# Reshaping a minibinder for a HicB family antitoxin

Our target was a toxin-antitoxin system HicB family antitoxin from Bacillota.

Target sequence: MDYAMKVYPMHLENGKTEWCVEYPDLKGCVGGGDTIEEAIADAQATKSVYLSYLKDEGIELPVPKDEGSLPSGKIALRVPKTTHKQLLENAQMDGVSLNTYINIAISEKIGRASFSNQRILELEQELAYYKFKDKNLVDKQNRGHESKKFSVGNFVLRSLKDFNV

Starting minibinder: MLPFPEFLYRDESVPEDVRRKALEIAEQMFRDFAGDNPEDATGLASVRRVKGDRYFLYIRFRRGNRVQRHLFILERLPQ

Folding the sequences together gives this model.
């Protein structure tokens, strides 16, 4: 089960760039780094720990593109009268319905966003080697492997051992 | 909050008291990590609901080549 990742820069006010990675279908599983490669490796390590925790607790893994979150596909849209006229004229010139013309334009806009996702997929291919190496870390070093569980106010905080420093 | 990305607060299913506690933990740990040189340090944090009153907390701090990562489960106790 593959979870798509989203890679983007965050520009800090001191002029530095922090590269961020998130999984849209595993919100909260994130990564960061000084480079894109570092951020992706960090996110993959975070995902591995999170999914392992879910498995150990018997919690069902999230399904990518959960069907229950899809909207109806209906949009109420109001455009200026001159834009509306242009849309009608362009659709007629192309020999398609207004609705078809608008859907094509929307798909072209989304395709520009998909271009960013395609780059993410290329980075995932490049990281297939990292995934293989990370998944074969069966002998995790357990420095301070005892529980780090403690109370903080009305909460309990537990450390997941694989990522202490 | 300058040292943390906005995605810490993206999950609307995380109650406000949980988000504030996660932020307090991350900020306290960041101050300890940054010490005398906070201007060169950055931090990322995120919190996500796992199940019931359990939440997954991601924290990562950086200063130069020094990286500190913390992955926690934060659990709300009954009142």
């Amino acid at each position: 089960m593959d979870y798509a990742m989203k890679v983007y820069p965050m520009h800090l006010e001191n002029g530095k760039t922090e590269w961020c990675v998130e999984y849209p279908d595993l919100k909260g599983c994130v990564g960061g780094g000084d480079t894109i490669e570092e951020a992706i490796a960090d996110a993959q390590a975070t995902k591995s720990v999170y999914l392992s925790y879910l498995k150990d607790e018997g919690i069902e893994l999230p399904v990518p593109k959960d069907e229950g979150s899809l909207p109806s596909g209906k949009i109420a849209l109001r455009v200026p009268k001159t834009t509306h006229k242009q849309l009608l004229e362009n659709a007629q010139m192309d020999g398609v319905s207004l609705n078809t013309y608008i859907n094509i334009a929307i798909s072209e806009k989304i395709g520009r966003a998909s271009f960013s996702n395609q780059r993410i997929l290329e980075l995932e291919q490049e990281l297939a080697y990292y995934k293989f190496k990370d998944k074969n870390l069966v002998d995790k070093q357990n420095r301070g492997h005892e529980s780090k569980k403690f109370s903080v106010g009305n909460f309990v905080l537990r450390s997941l051992k694989d990522f202490n420093v | 909050m300058l040292p943390f990305p906005e995605f810490l607060y993206r999950d609307e299913s995380v109650p406000e008291d949980v988000r504030r506690k996660a932020l307090e933990i991350a900020e306290q740990m960041f101050r300890d990590f940054a010490g005398d040189n906070p201007e060169d340090a950055t931090g990322l944090a995120s919190v996500r609901r796992v199940k019931g009153d359990r939440y997954f907390l991601y924290i990562r701090f950086r200063r130069g080549n020094r990286v500190q990562r913390h992955l926690f489960i934060l659990e709300r106790l009954p009142q």

Every structure and every change in binding here came from a model's prediction of the interface, and none was measured.

## The binder's strands

Our first candidate carried Leu71→Asn, on the binder's third strand. The leucine had rested against the target's Thr46 and Val49 while pairing its backbone with target Leu160.

The swap was predicted to diminish binding. Asparagine kept the backbone pairing and found a hydrogen bond to target Asp162, but gave up the packing. That polar bond was probably poor compensation for lost hydrophobic contact. The starting design remained the current lead.

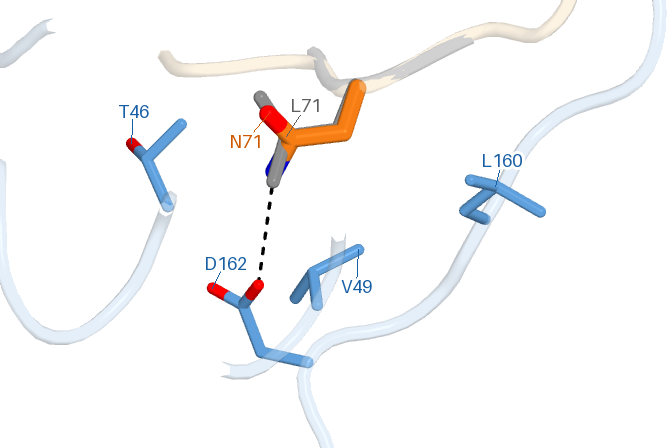
Leu71→Asn, with the old side chain in gray, the new one in orange, and target Thr46, Val49, Leu160 and Asp162 in blue. Dashes in these pictures mark polar contacts in a single prediction; the discussion ignores those that don't recur across predictions.

On the second strand came Tyr58→Arg. The tyrosine had lain over target Val30 and Gly31, hydrogen bonding to Asp42 and the backbone of Gly32.

Predicted binding diminished. Arginine formed a salt bridge with target Asp42 and both touched Val30 and bonded to its backbone, but the glycine contacts disappeared. Glycines leave a flat surface, which an aromatic ring likely covered better than a flexible chain.

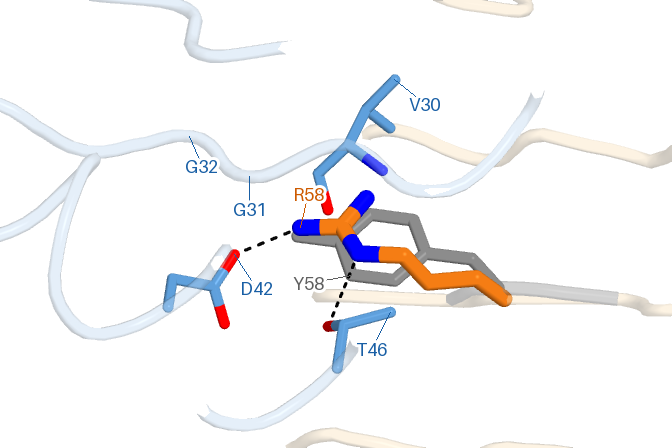
Tyr58→Arg among target Val30, Gly31, Gly32, Asp42 and Thr46.

Leu44→Ala took us to the first strand, where the leucine had leaned on target Glu18.

This candidate was predicted to diminish binding. Alanine made no lasting contact with the target, and the binder's Ser46, Arg48 and Arg60 each lost some packing. A lone methyl group seemed too short to fill the space.

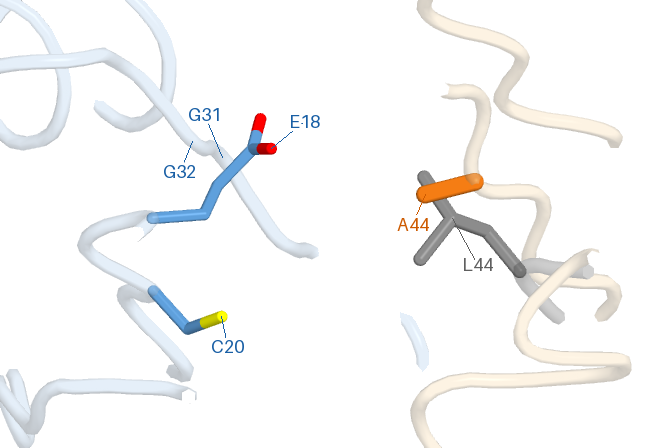
Leu44→Ala with target Glu18, Cys20, Gly31 and Gly32.

## The binder's second helix

The next swap, Lys21→His, changed a residue that sat against Val152 and Phe155, near the target's C-terminus.

Predicted binding was essentially unchanged, so the current lead stood. Histidine touched the same partners, suggesting that its ring could serve about as well as lysine's hydrocarbon stem.

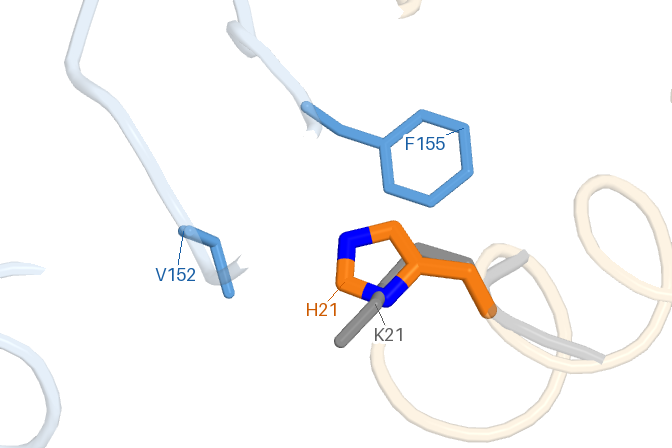
Lys21→His beside target Val152 and Phe155.

One turn along the helix, Ile25→His replaced a side chain nestled against target Leu157.

Here the model predicted diminished binding. Histidine still reached Leu157, and the binder's third strand even gained backbone bonds to target Phe163 and Val165, although binder Arg48 and Arg60 lost some packing. The contacts offered no clear explanation, but a polar ring may have suited a leucine neighbor less well.

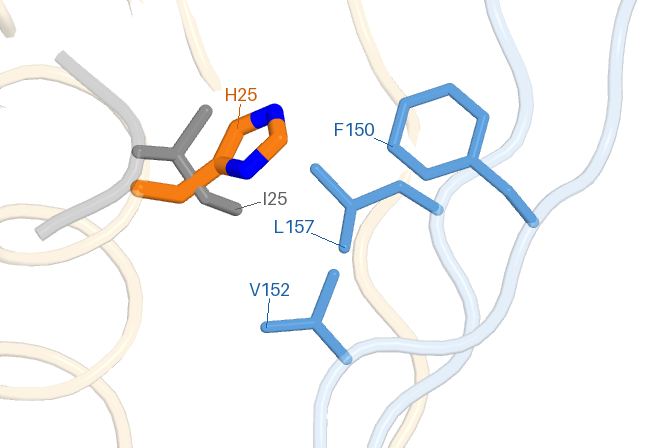
Ile25→His near target Phe150, Val152 and Leu157.

## Around the target's Asp42

Back on the binder's second strand, we met Arg60→Lys. The arginine had formed salt bridges with target Glu38 and Asp42, and a hydrogen bond with the backbone of Gly32.

The swap was predicted to leave binding much as it was, and it was not kept. Lysine reproduced those interactions, so either positive side chain appeared adequate. New contacts elsewhere, with target Met10, Asn14 and Lys16, brought no evident advantage.

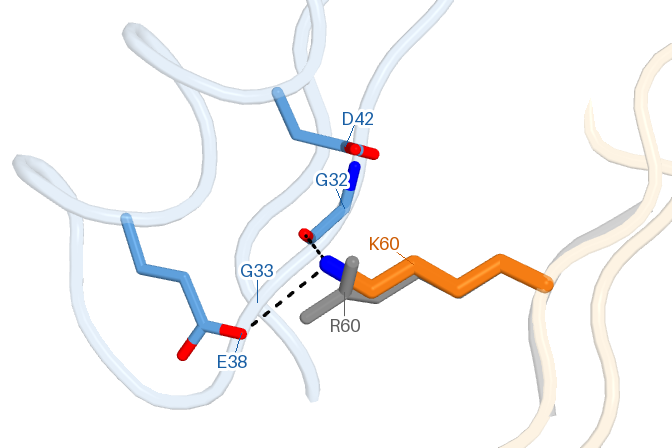
Arg60→Lys with target Gly32, Gly33, Glu38 and Asp42.

On the neighboring third strand, Arg69→Gln replaced another salt bridge partner of target Asp42, one that also hydrogen bonded to Thr46.

This was predicted to diminish binding sharply. The model could not place the candidate reliably, so we had no new contacts to read. Glutamine can donate hydrogen bonds but carries no charge, which made the missing attraction to Asp42 a plausible cause.

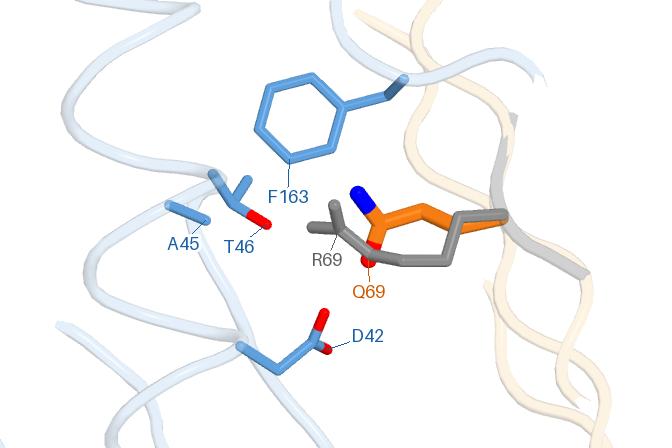
Arg69→Gln, overlaid on the earlier design's pose, with target Asp42, Ala45, Thr46 and Phe163.

## Toward the ends of the binder

Farther along the third strand came Glu75→Ile. The glutamate had met target Val156 through a hydrogen bond between their backbones.

Modelled binding held steady, and the swap was set aside. Isoleucine preserved that bond. Because the main chain made the contact, even trading an acid for a hydrophobic group apparently mattered little.

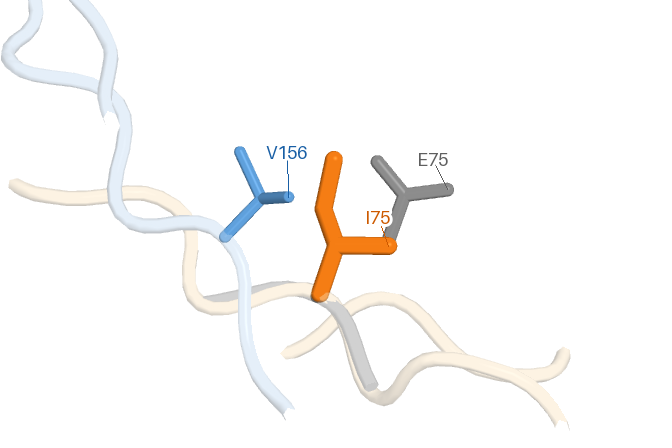
Glu75→Ile opposite target Val156.

In the binder's first helix, Pro5→Ala altered a residue that only grazed target Met10.

No real change in binding was predicted. Alanine brushed target Leu12 instead, just as lightly, so this position probably contributed little. Our current lead was still the starting design.

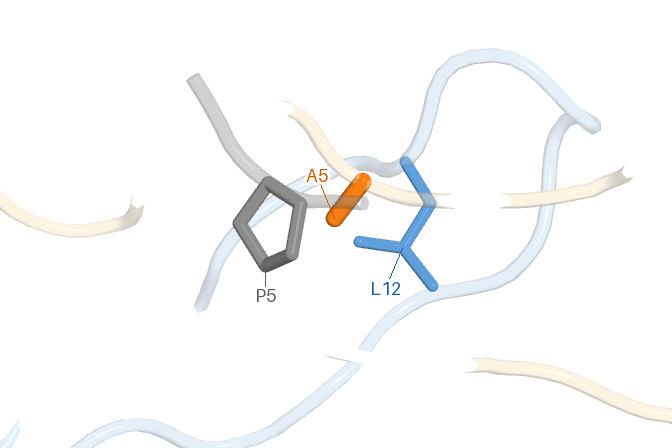
Pro5→Ala near target Leu12.

## Across the binder's sheet

The next candidate returned to position 69 with Arg69→Lys. Recall that this arginine had paired with target Asp42 and hydrogen bonded to Thr46.

The swap was predicted to boost binding, and this candidate became the current lead. Lysine kept both interactions, settled against Asp42 and bonded to that residue's backbone, while its own backbone bonded to target Gln125. Next door, binder Gln68 gained contact with target Ala128. The smaller charged tip may have fitted more closely while preserving the charge that glutamine lacked.

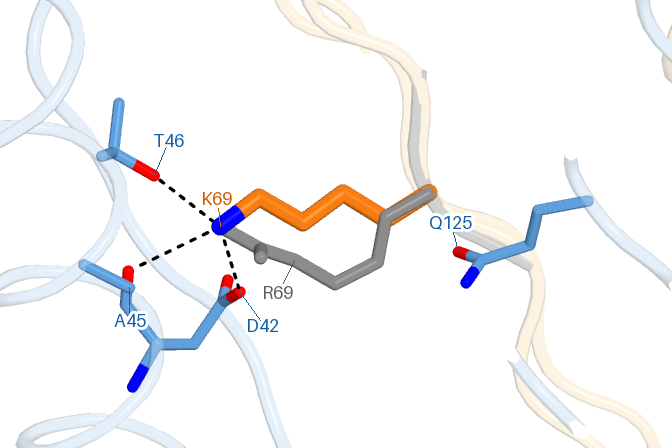
Arg69→Lys with target Asp42, Ala45, Thr46 and Gln125.

With Lys69 in place, Arg48→Ala followed on the binder's first strand. The arginine had lain along target Lys27 and Gly28, hydrogen bonding to the Lys27 backbone and to Tyr50.

The model predicted a boost in binding, so the current lead now carried both swaps. Alanine touched only target Lys27, but binder Val50 now met target Tyr50, and binder Phe4 and Phe7 reached target Met10 and Cys20, respectively. Removing a bulky positive group beside a target lysine may have eased crowding or repulsion and let these hydrophobic contacts form.

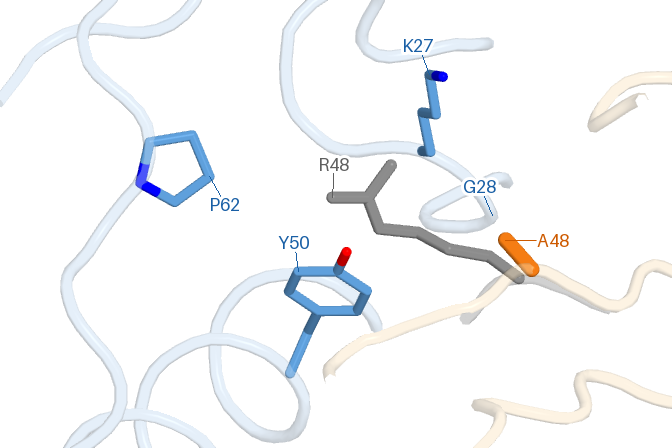
Arg48→Ala among target Lys27, Gly28, Tyr50 and Pro62.

On the same strand, Leu44→Met revisited the leucine resting against target Glu18.

Binding was expected to stay about level, and the current lead kept its leucine. Methionine maintained the Glu18 contact. Taken with the alanine result, this suggested that the position needed nonpolar reach more than an exact shape.

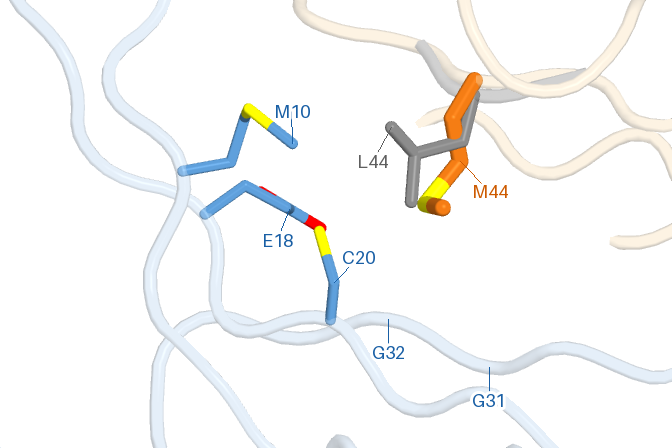
Leu44→Met with target Met10, Glu18, Cys20, Gly31 and Gly32.

Then came Arg54→Lys on the second strand, where arginine had hydrogen bonded to target Tyr53 and formed a salt bridge with Glu57.

This made no appreciable difference to predicted binding and was not carried forward. Lysine held the salt bridge but lost the bond to Tyr53. That bond may have been dispensable, or offset by new contacts such as those of binder Phe7 with target Glu22 and Val30.

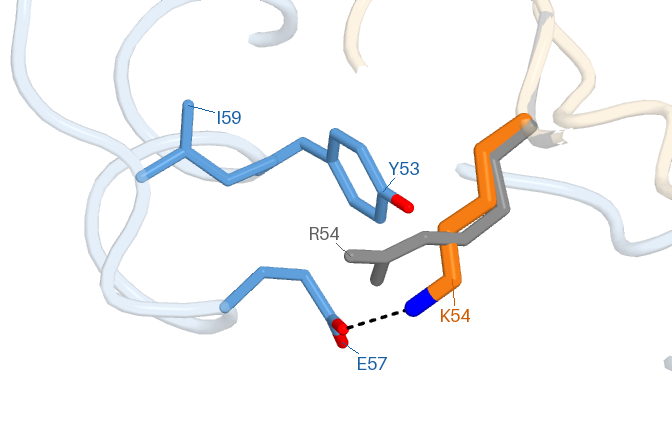
Arg54→Lys beside target Tyr53, Glu57 and Ile59.

## The binder's N-terminal loop and third strand

Pro3→Ser changed a loop residue that had no persistent contact with the target.

Predicted binding stayed about the same, and the current lead was retained. Serine found no stable partner either. Elsewhere, binder Phe4 lost touch with target Met10 and binder Arg62 gained a salt bridge to target Glu38, with no apparent net effect.

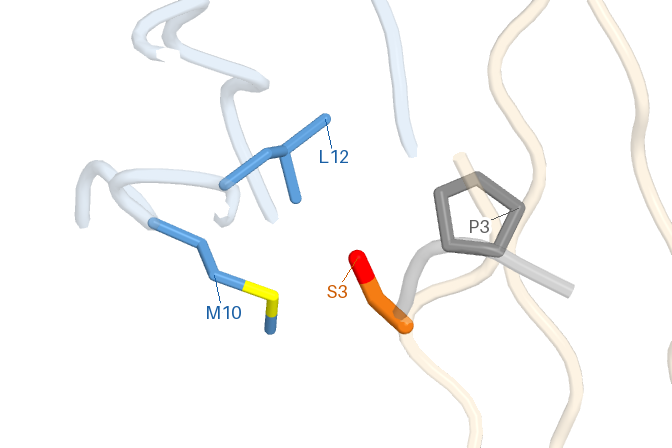
Pro3→Ser with target Met10 and Leu12.

On the third strand, Lys69→Phe replaced the lysine that engaged target Asp42, Thr46 and Gln125.

The swap was predicted to diminish binding, so lysine stayed. Phenylalanine left those partners for target Phe163, and the strand gained backbone bonds to the target's Lys161, Phe163 and Val165. Meanwhile, the binder's second helix lost its contacts with target Phe132. The extra strand pairing apparently could not make up for the lost salt bridge and helix packing.

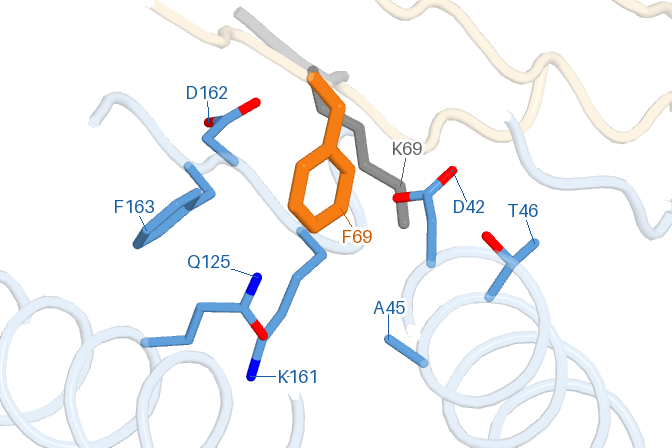
Lys69→Phe with target Asp42, Thr46, Gln125, Lys161 and Phe163.

## The whole interface

The best design overall carried Arg48→Ala + Lys69 from the earlier swap, that is, Arg48→Ala + Arg69→Lys, a combination predicted to boost binding greatly over the start.

Final minibinder: MLPFPEFLYRDESVPEDVRRKALEIAEQMFRDFAGDNPEDATGLASVARVKGDRYFLYIRFRRGNRVQKHLFILERLPQ

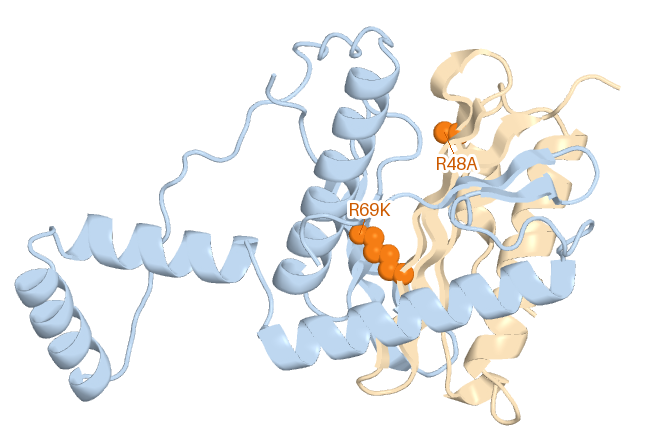
The final complex, with the target in pale blue, the binder in pale orange, and the side chains changed by Arg48→Ala + Arg69→Lys as orange spheres.

So what did this target want from a binder? The predictions favored a third strand whose backbone, at positions 71, 73 and 75 and onward to loop residue 77, paired with the target's stretch from Asn154 to Leu160. Hydrophobic side chains surrounded that seam. Binder Leu71 and Ile25 each fared better than a polar replacement, while Phe56, Phe72, Ile73 and Leu74 supplied packing that no swap tested.

Near the target's Asp42, the predictions favored positive charge, with lysine the best residue tried at binder position 69 and either lysine or arginine serving at 60. They also favored tyrosine at 58 over the target's glycines, a long nonpolar side chain at 44, and a small alanine at 48. Binder positions 3, 5, 21, 54 and 75 tolerated the swaps tried.

The changes to avoid, by these predictions, were removing the charge at 69, trading the ring at 58 for arginine, trimming 44 to alanine, and making 25 or 71 polar, even when new hydrogen bonds appeared in return.